Substitutions in a minibinder against MhqR

The target is the HTH-type transcriptional regulator MhqR: MREPVRYFTDDYLSYLLARASTLVSEQFHARVSAAGLRIPEWRVLATLYDREAMTIGHLAEITLLTQPTLTRVVARLEDCGLVLRRNEPEDRRITRVSITPAGRDKVQPLIERAKAHEAQVLSGYPEAEVETLKAGLREMIARLREGQ

The starting design is an 86-residue minibinder: RKFSKEERNEILNRLLLSVEAIKNAFGGEIEERAAKILENLDEVFYGGGSDDDYDEEEAKAELRKAAEFFKDYDPSLAAYLRKLLQ

Predicted complex (target, then binder):
Amino acid sequence: MREPVRYFTDDYLSYLLARASTLVSEQFHARVSAAGLRIPEWRVLATLYDREAMTIGHLAEITLLTQPTLTRVVARLEDCGLVLRRNEPEDRRITRVSITPAGRDKVQPLIERAKAHEAQVLSGYPEAEVETLKAGLREMIARLREGQ
Amino acid sequence: RKFSKEERNEILNRLLLSVEAIKNAFGGEIEERAAKILENLDEVFYGGGSDDDYDEEEAKAELRKAAEFFKDYDPSLAAYLRKLLQ
């Protein structure tokens, strides 16, 4: 009896990660919309929520947005009072973005829902396995950035 | 018809997720075309400086283009977009 065919995309890590992320996001995007946010706005606010000011370039990497798109999103969020932009004193080409108290208040309920949603997705897995997976992913990201 | 801010955000959010899926599956020119559709619709919905003031005819035209394009790459999204135009 032959084993079932295992397609390349069933076993290739990059495709597994992309597929899992897409399925999780499909379960969550309606909550983002109901909170009055677009996904790029959610990603920016969630990234800045517990961090100090970040450069536009670094923020683009984490949010997975192109810099032109990110610039429009940040401008809109600033117009709404949810973030602030400041240029570096020594290099005005470098823009840093930070979240405001109003921005934190706006995104906090959605972050709580995102954490609860993740807990449901992972509820069938031992905590040690989840931590091993996350640690492996963080290590892989760090090594790939060093190889740049 | 006129889309509420919540409806416009949901449309753009579904488009963004589809563009990201296309990037992973196809890349290249297909990804660029998908991203341009998203950018154009975002500009129509929000490029005029007011959250509630946008060109309804231009929005409908961009939604028709999106529905036709995504028919081949995200049939579920294309069907959703067509229902919005009914």

The site on MhqR includes a helical stretch from Thr22 to Ala34, a loop from Gly36 to Arg38, and the following helix, which carries Ile39, Pro40 and Arg43. All structures and binding outcomes here come from computation, and none from measurement. Each variant is made from the best design so far, called the parent sequence.

Problem: The model cannot place the starting design reliably, so its residues have no defined contacts. What happens with tryptophan in place of Glu6 and histidine in place of Asn13, both in the binder's first helix?

Solution: The variant underperforms in silico and is dropped. Its placement is also uncertain, leaving no contacts to explain the result.

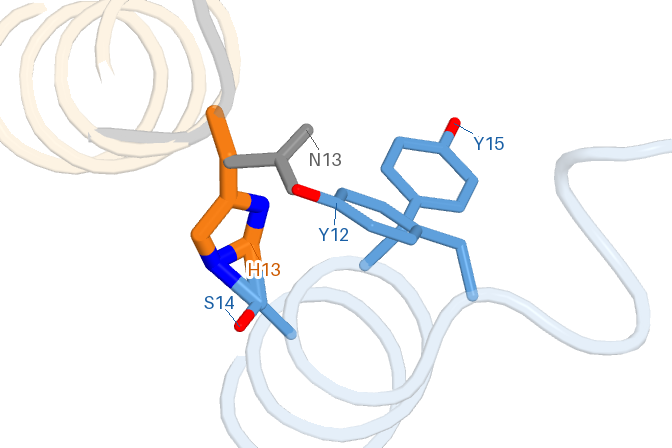
Histidine in place of Asn13 near target Tyr12, Ser14 and Tyr15, with the parent laid onto the new pose (old side chain gray, new orange, target blue). In every panel, a dashed line is a polar contact in that particular model; only those that persist from model to model count as bonds in the text.

Problem: Still without a defined pose, what comes of isoleucine in place of Glu6 and aspartate in place of Glu10, in the same helix?

Solution: Predicted affinity is higher, and this becomes the parent sequence. The binder now has a settled position: its Asp10 hydrogen-bonds to target His29 and Ser33 and rests against Ser33, which Ile6 grazes. The shorter acid may hold its carboxylate at a suitable distance, though neither substitution is tested alone.

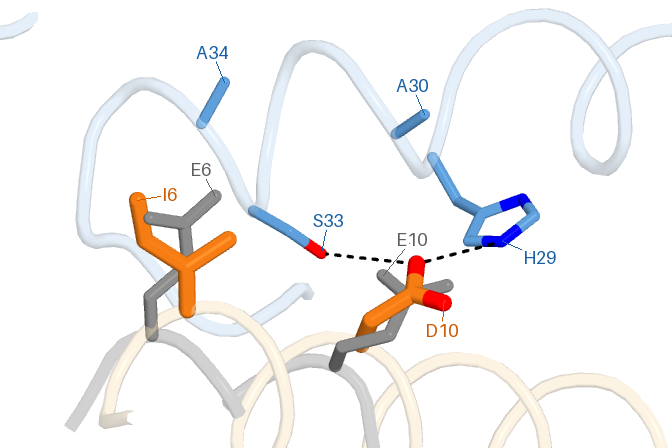
Binder Ile6 and Asp10 replace glutamates near target His29, Ser33 and Ala34.

Problem: Binder Asn13 hydrogen-bonds to target Ser33 and the Ile39 backbone while lying against Arg38 and Ile39. Its neighbor Arg14 leans on target His29. How does glutamine in place of Asn13 fare, with methionine in place of Arg14?

Solution: The variant is far less likely to bind, by the model, and has no reliable placement. Glutamine's extra methylene may push the amide past its partners, but methionine could share the blame.

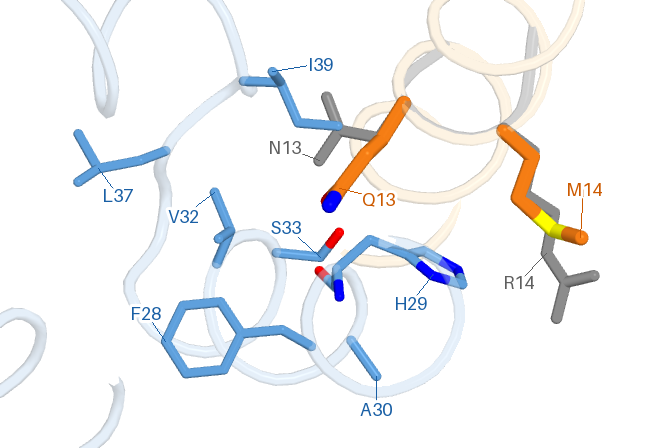
Binder Gln13 and Met14, laid onto the parent's pose, near target His29, Ser33 and Ile39.

Problem: In the first helix, Leu12 contacts target Arg38, and Leu16 contacts target Ile39 and Pro40. What about tyrosine in place of Leu12 and methionine in place of Leu16?

Solution: Predicted affinity is about the same, so the parent sequence stays. Met16 keeps leucine's partners, Tyr12 adds target Pro40, and binder Tyr46 settles against target Arg38. Added contact evidently need not improve a prediction.

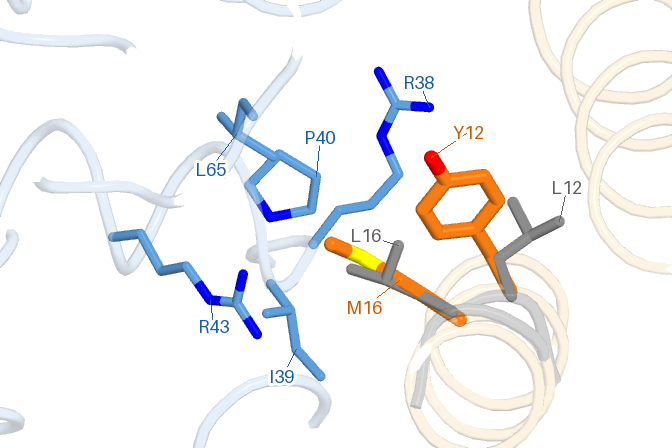
Binder Tyr12 and Met16 replace leucines beside target Arg38, Ile39 and Pro40.

Problem: Binder Asn13 links target Ser33 to the Ile39 backbone, and Arg14 meets target His29. What follows from aspartate in place of Asn13 and tyrosine in place of Arg14?

Solution: The pair is expected to reduce affinity sharply, and the pose becomes uncertain. Aspartate has asparagine's shape but lacks its hydrogen-bond donor and brings a charge, which may spoil that link. Tyrosine's part is unresolved.

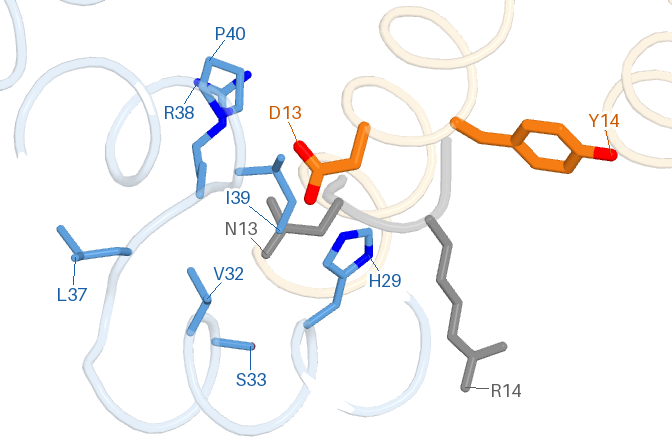
Substituted binder residues Asp13 and Tyr14 near target His29, Ser33 and Ile39.

Problem: Suppose aspartate in place of the hydrogen-bonding Asn13 comes with arginine in place of Glu39, a second-helix residue with no lasting target contact. What then?

Solution: Predicted affinity is far lower, with no dependable pose. Aspartate is common to this variant and the previous one, which casts suspicion on it without isolating it.

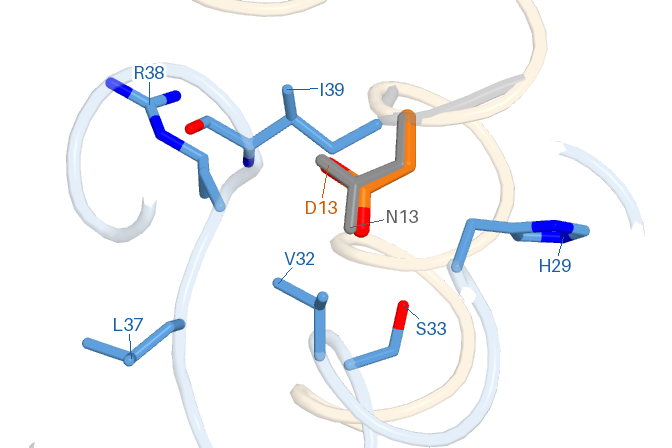
Aspartate in place of Asn13, laid onto the parent's pose, near target Ser33 and Ile39.

Problem: Tyr46, in the binder's second helix, only brushes target Arg38. What does phenylalanine in its place do?

Solution: The variant performs about equally in silico and is not kept. Phe46 sits against Arg38, and the tyrosine hydroxyl appears dispensable.

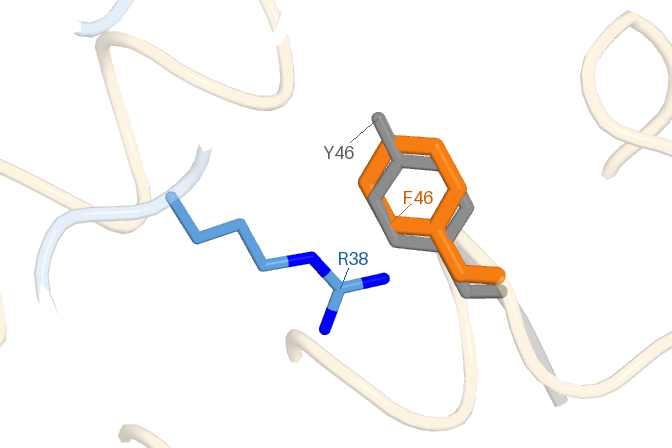
Phenylalanine in place of Tyr46 beside target Arg38.

Problem: Along the first helix, Glu20 forms a salt bridge with target Arg43, and Asn24 skims target Ala18. How do aspartate in place of Glu20 and isoleucine in place of Asn24 fare?

Solution: By the model, the variant is less likely to bind, and its position is unclear. The shorter acid may struggle to reach Arg43, although isoleucine could also contribute.

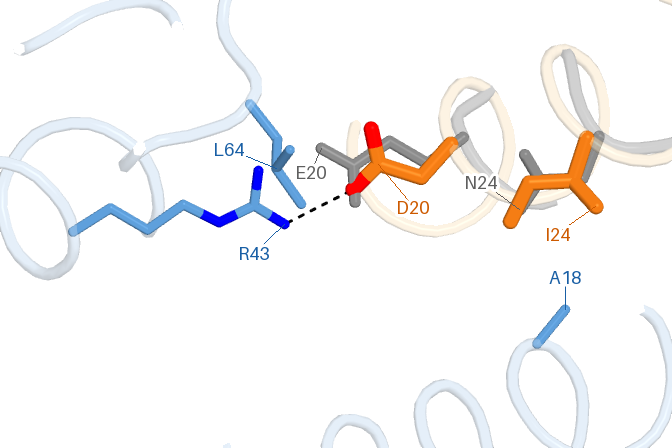
Substituted binder residues Asp20 and Ile24 near target Ala18, Arg43 and Leu64.

Problem: Gly28 and Glu31, in the binder's second helix, make no consistent contact with MhqR. What is the effect of alanine in place of each?

Solution: Predicted affinity hardly changes, and the parent sequence stands. Alanine generally favors helices, but neither new side chain engages the target, which probably explains the indifference.

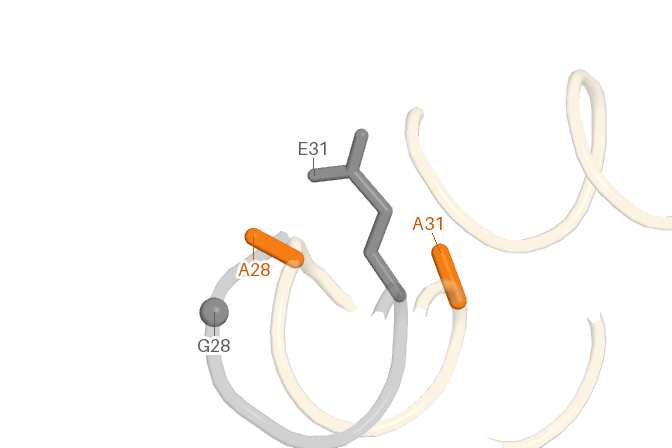
Alanines in place of Gly28 and Glu31, with no target residue close enough to draw.

Problem: Binder Leu12 lies against target Arg38. What does tyrosine in place of Leu12 do alone?

Solution: It roughly matches the parent sequence in silico, and leucine stays. Tyr12 again touches target Arg38 and Pro40, and binder Tyr46 again meets Arg38. These extra contacts seem to add little.

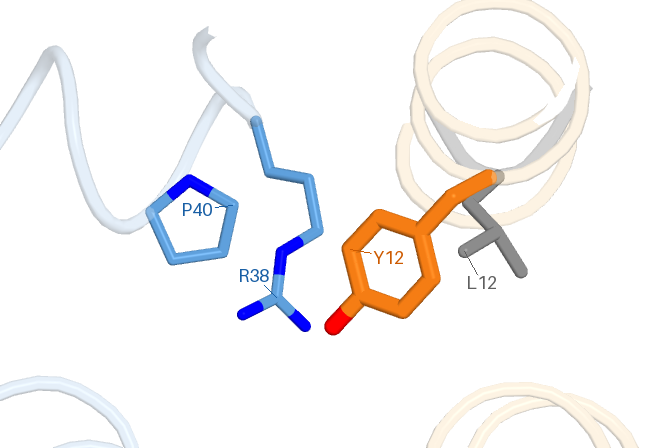
Tyrosine in place of Leu12 beside target Arg38 and Pro40.

Problem: Leu17, in the first helix, nestles among target Ser25, His29 and Ile39, while binder Glu20 pairs with target Arg43. What results from lysine in place of Leu17 and methionine in place of Glu20?

Solution: The variant underperforms badly in silico and cannot be placed reliably. It plausibly forces a charge into a spot suited to a nonpolar side chain while removing a salt bridge. The two costs cannot be separated.

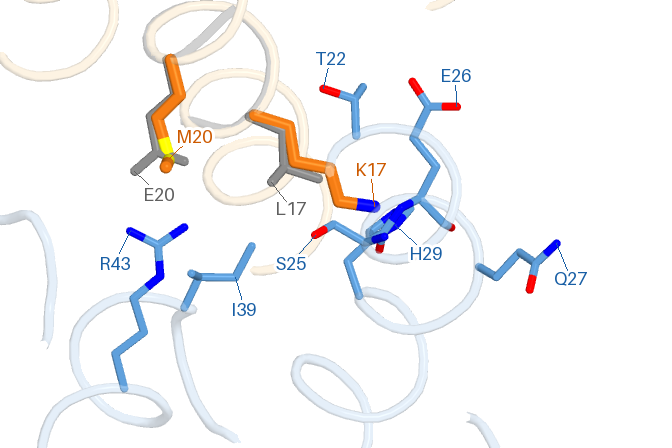
Binder Lys17 and Met20, laid onto the parent's pose, near target Ser25, His29, Ile39 and Arg43.

Problem: In the first helix, Lys5 has no regular partner, whereas Asn13 bonds to target Ser33 and Ile39. What about aspartate in place of Lys5 and leucine in place of Asn13?

Solution: Predicted affinity is much lower, and no clear pose emerges. Leucine is close to asparagine in size, but its side chain cannot hydrogen-bond, making it the likelier cause.

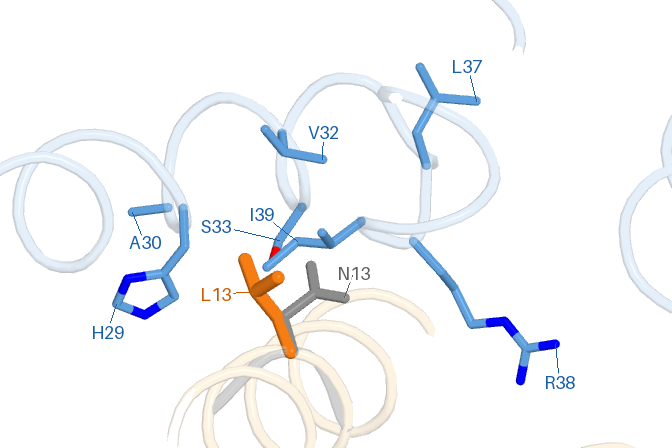
Leucine in place of Asn13, laid onto the parent's pose, near target Ser33, Leu37 and Ile39.

Problem: Binder Asn9, one helical turn before Asn13, touches target Arg38. How does isoleucine in its place fare?

Solution: This substitution is expected to enhance affinity and is carried forward. Ile9 lies against target Ser33, Gly36 and Arg38. Its branched, nonpolar side chain probably fits better where the target's helix turns into the loop.

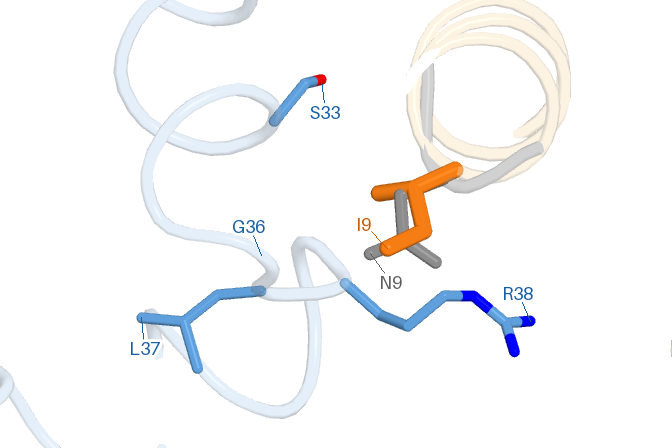
Isoleucine in place of Asn9 beside target Ser33, Gly36 and Arg38.

Problem: Ala21, in the first helix, just reaches target Thr22, and binder Glu31 has no stable contact. What happens with arginine in place of Ala21 and glycine in place of Glu31?

Solution: The variant outperforms in silico and becomes the parent sequence. Arg21 rests on target Thr22 and forms a salt bridge with Glu26, while binder Gly31 remains uninvolved. Arginine's reach and charge offer a plausible explanation, though its effect is not isolated.

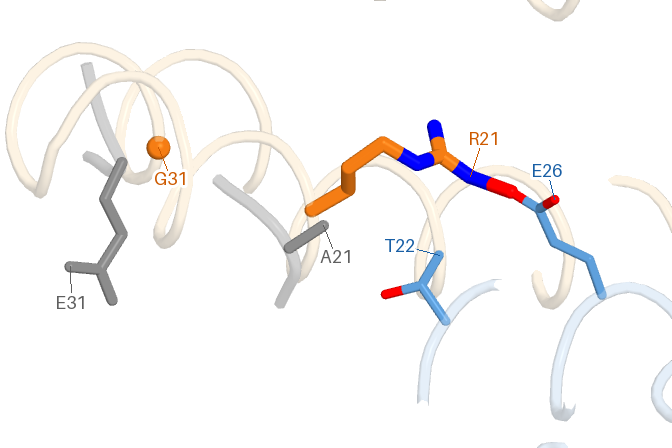
The variant with Arg21 and Gly31, shown with target Thr22 and Glu26.

Problem: Binder Asn13 now hydrogen-bonds to the backbone of target Leu37 as well as to Ile39 and Ser33, and binder Tyr46 grazes target Arg38. What comes of serine in place of Asn13 and proline in place of Tyr46?

Solution: The model finds binding far less likely and settles on no pose. Serine may be too short to span those partners, and proline may disrupt the second helix.

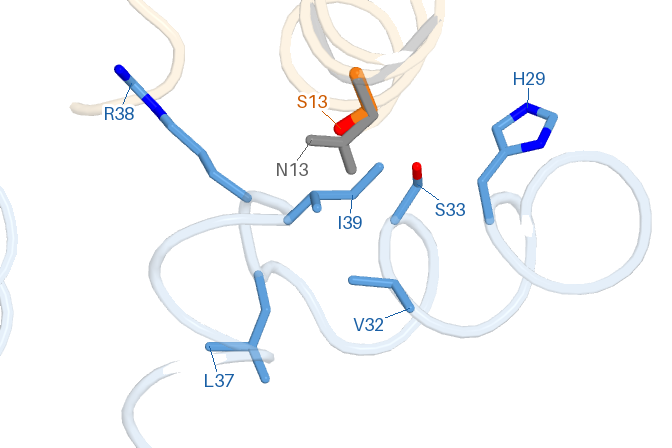
Serine in place of Asn13, laid onto the parent's pose, near target Ser33, Leu37 and Ile39.

Problem: Binder Glu20 pairs with target Arg43, and binder Arg21 with target Glu26 while touching Thr22. How do tryptophan in place of Glu20 and histidine in place of Arg21 compare?

Solution: Predicted affinity is lower. Trp20 lies against target Ile39 and Arg43, and binder Ile6 gains contact with target Ser33, but His21 holds no partner. The new packing apparently fails to repay the lost salt bridges.

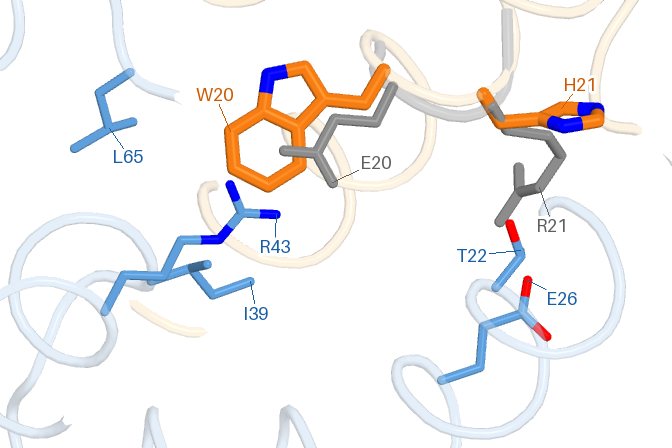
Substituted binder residues Trp20 and His21 near target Glu26, Ile39 and Arg43.

Problem: Binder Leu12 now makes only glancing contact with target Arg38. What does isoleucine in its place do?

Solution: It is expected to reduce affinity, so leucine stays. Ile12 still brushes Arg38, while binder Ile9 loses its contact with that residue. Branching near the backbone, absent from leucine and tyrosine, may disturb the local fit, but the contacts give no firm explanation.

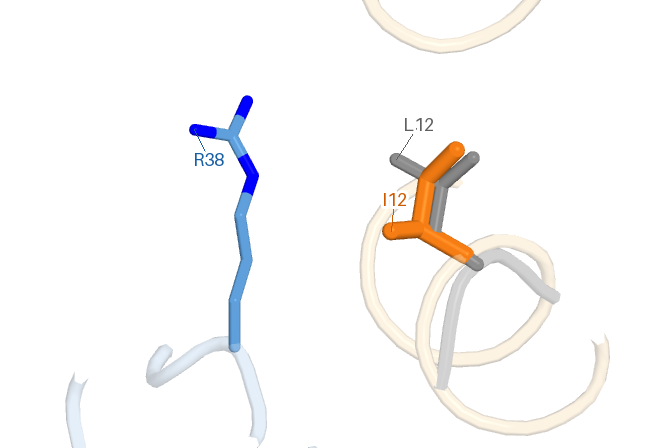
Isoleucine in place of Leu12 beside target Arg38.

Problem: Binder Leu16 sits against target Ile39 and Pro40, while Lys83, in the fourth helix, has no persistent contact. What about phenylalanine in place of Leu16 and glutamate in place of Lys83?

Solution: The variant is more likely to bind, by the model, and both substitutions are kept. Phe16 retains leucine's partners and adds target Arg43 and Leu65, while Glu83 stays out of the interface. Binder Ile6 gains target Ala34, and Ile9 loses target Arg38, so that contact seems inessential. The ring may cover this patch better than leucine or methionine, although a contribution from Glu83 cannot be excluded.

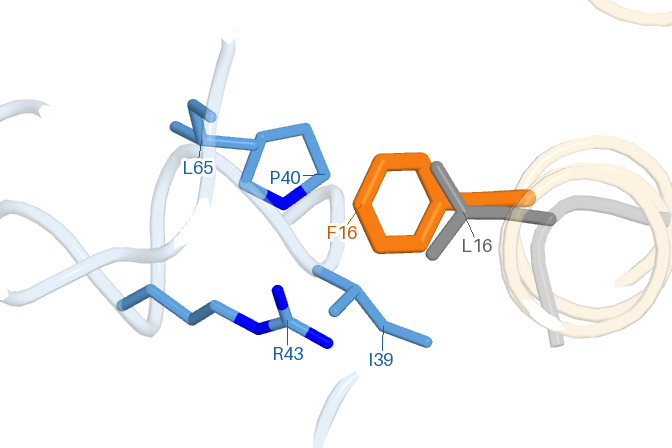
Phenylalanine in place of Leu16 among target Ile39, Pro40, Arg43 and Leu65.

Problem: Asp42, in the binder's second helix, forms a salt bridge with target Arg38. What follows from alanine in its place?

Solution: Predicted affinity falls steeply and the pose becomes unreliable, so aspartate stays. This lone substitution shows that position 42 matters to the prediction, most likely through its charge pairing with Arg38.

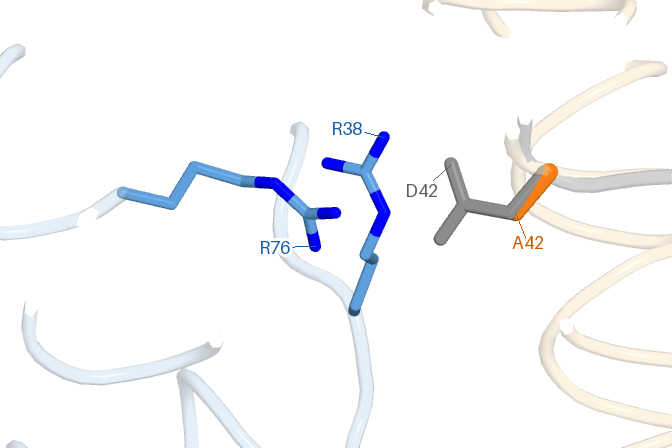
Alanine in place of Asp42, laid onto the parent's pose, near target Arg38 and Arg76.

The best design overall is: RKFSKIERIDILNRLFLSVERIKNAFGGEIGERAAKILENLDEVFYGGGSDDDYDEEEAKAELRKAAEFFKDYDPSLAAYLRELLQ

It carries Ile6, Ile9, Asp10, Phe16, Arg21, Gly31 and Glu83. Its interface is modelled with confidence, and its predicted affinity is far higher than the starting design's.

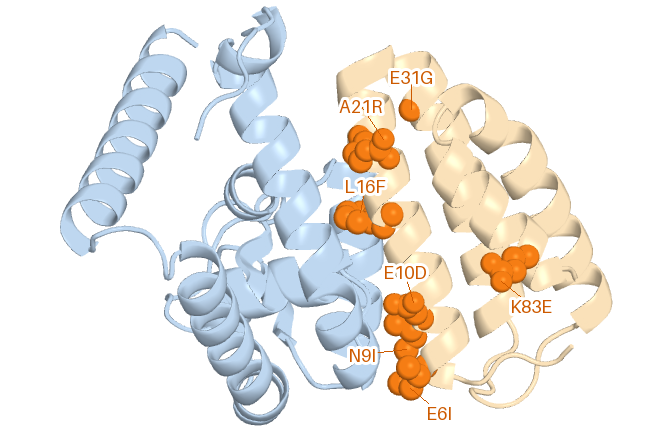
The final complex, with MhqR pale blue, the binder pale orange and side chains that differ from the start as orange spheres.

Against MhqR, the predictions favor a binder helix with a polar center flanked by nonpolar side chains. At the center, Asp10 hydrogen-bonds to target His29 and Ser33, and Asn13 to target Ser33 and the backbone of Leu37 and Ile39. Around them, isoleucines at binder positions 6 and 9 cover target Ser33, Ala34 and Gly36. An aromatic ring at 16 spans target Ile39, Pro40, Arg43 and Leu65, and leucine at 17 meets target Ser25, His29 and Ile39.

The predictions also favor acids facing the target's arginines: binder Glu20 with Arg43, Asp42 with Arg38 and, in the final complex, Glu39 with Arg72. Binder Arg14 and Arg21 rest on target His29 and Thr22 respectively, although the salt bridge to Glu26 is absent from the final model. Either tyrosine or phenylalanine serves at binder position 46.

The models argue against removing the acid at 42, putting isoleucine at 12, or replacing Asn13. Every variant lacking that asparagine underperforms in silico, though each carries a second substitution. With the same caveat, they disfavor a charge at 17 and a shorter or uncharged side chain at 20.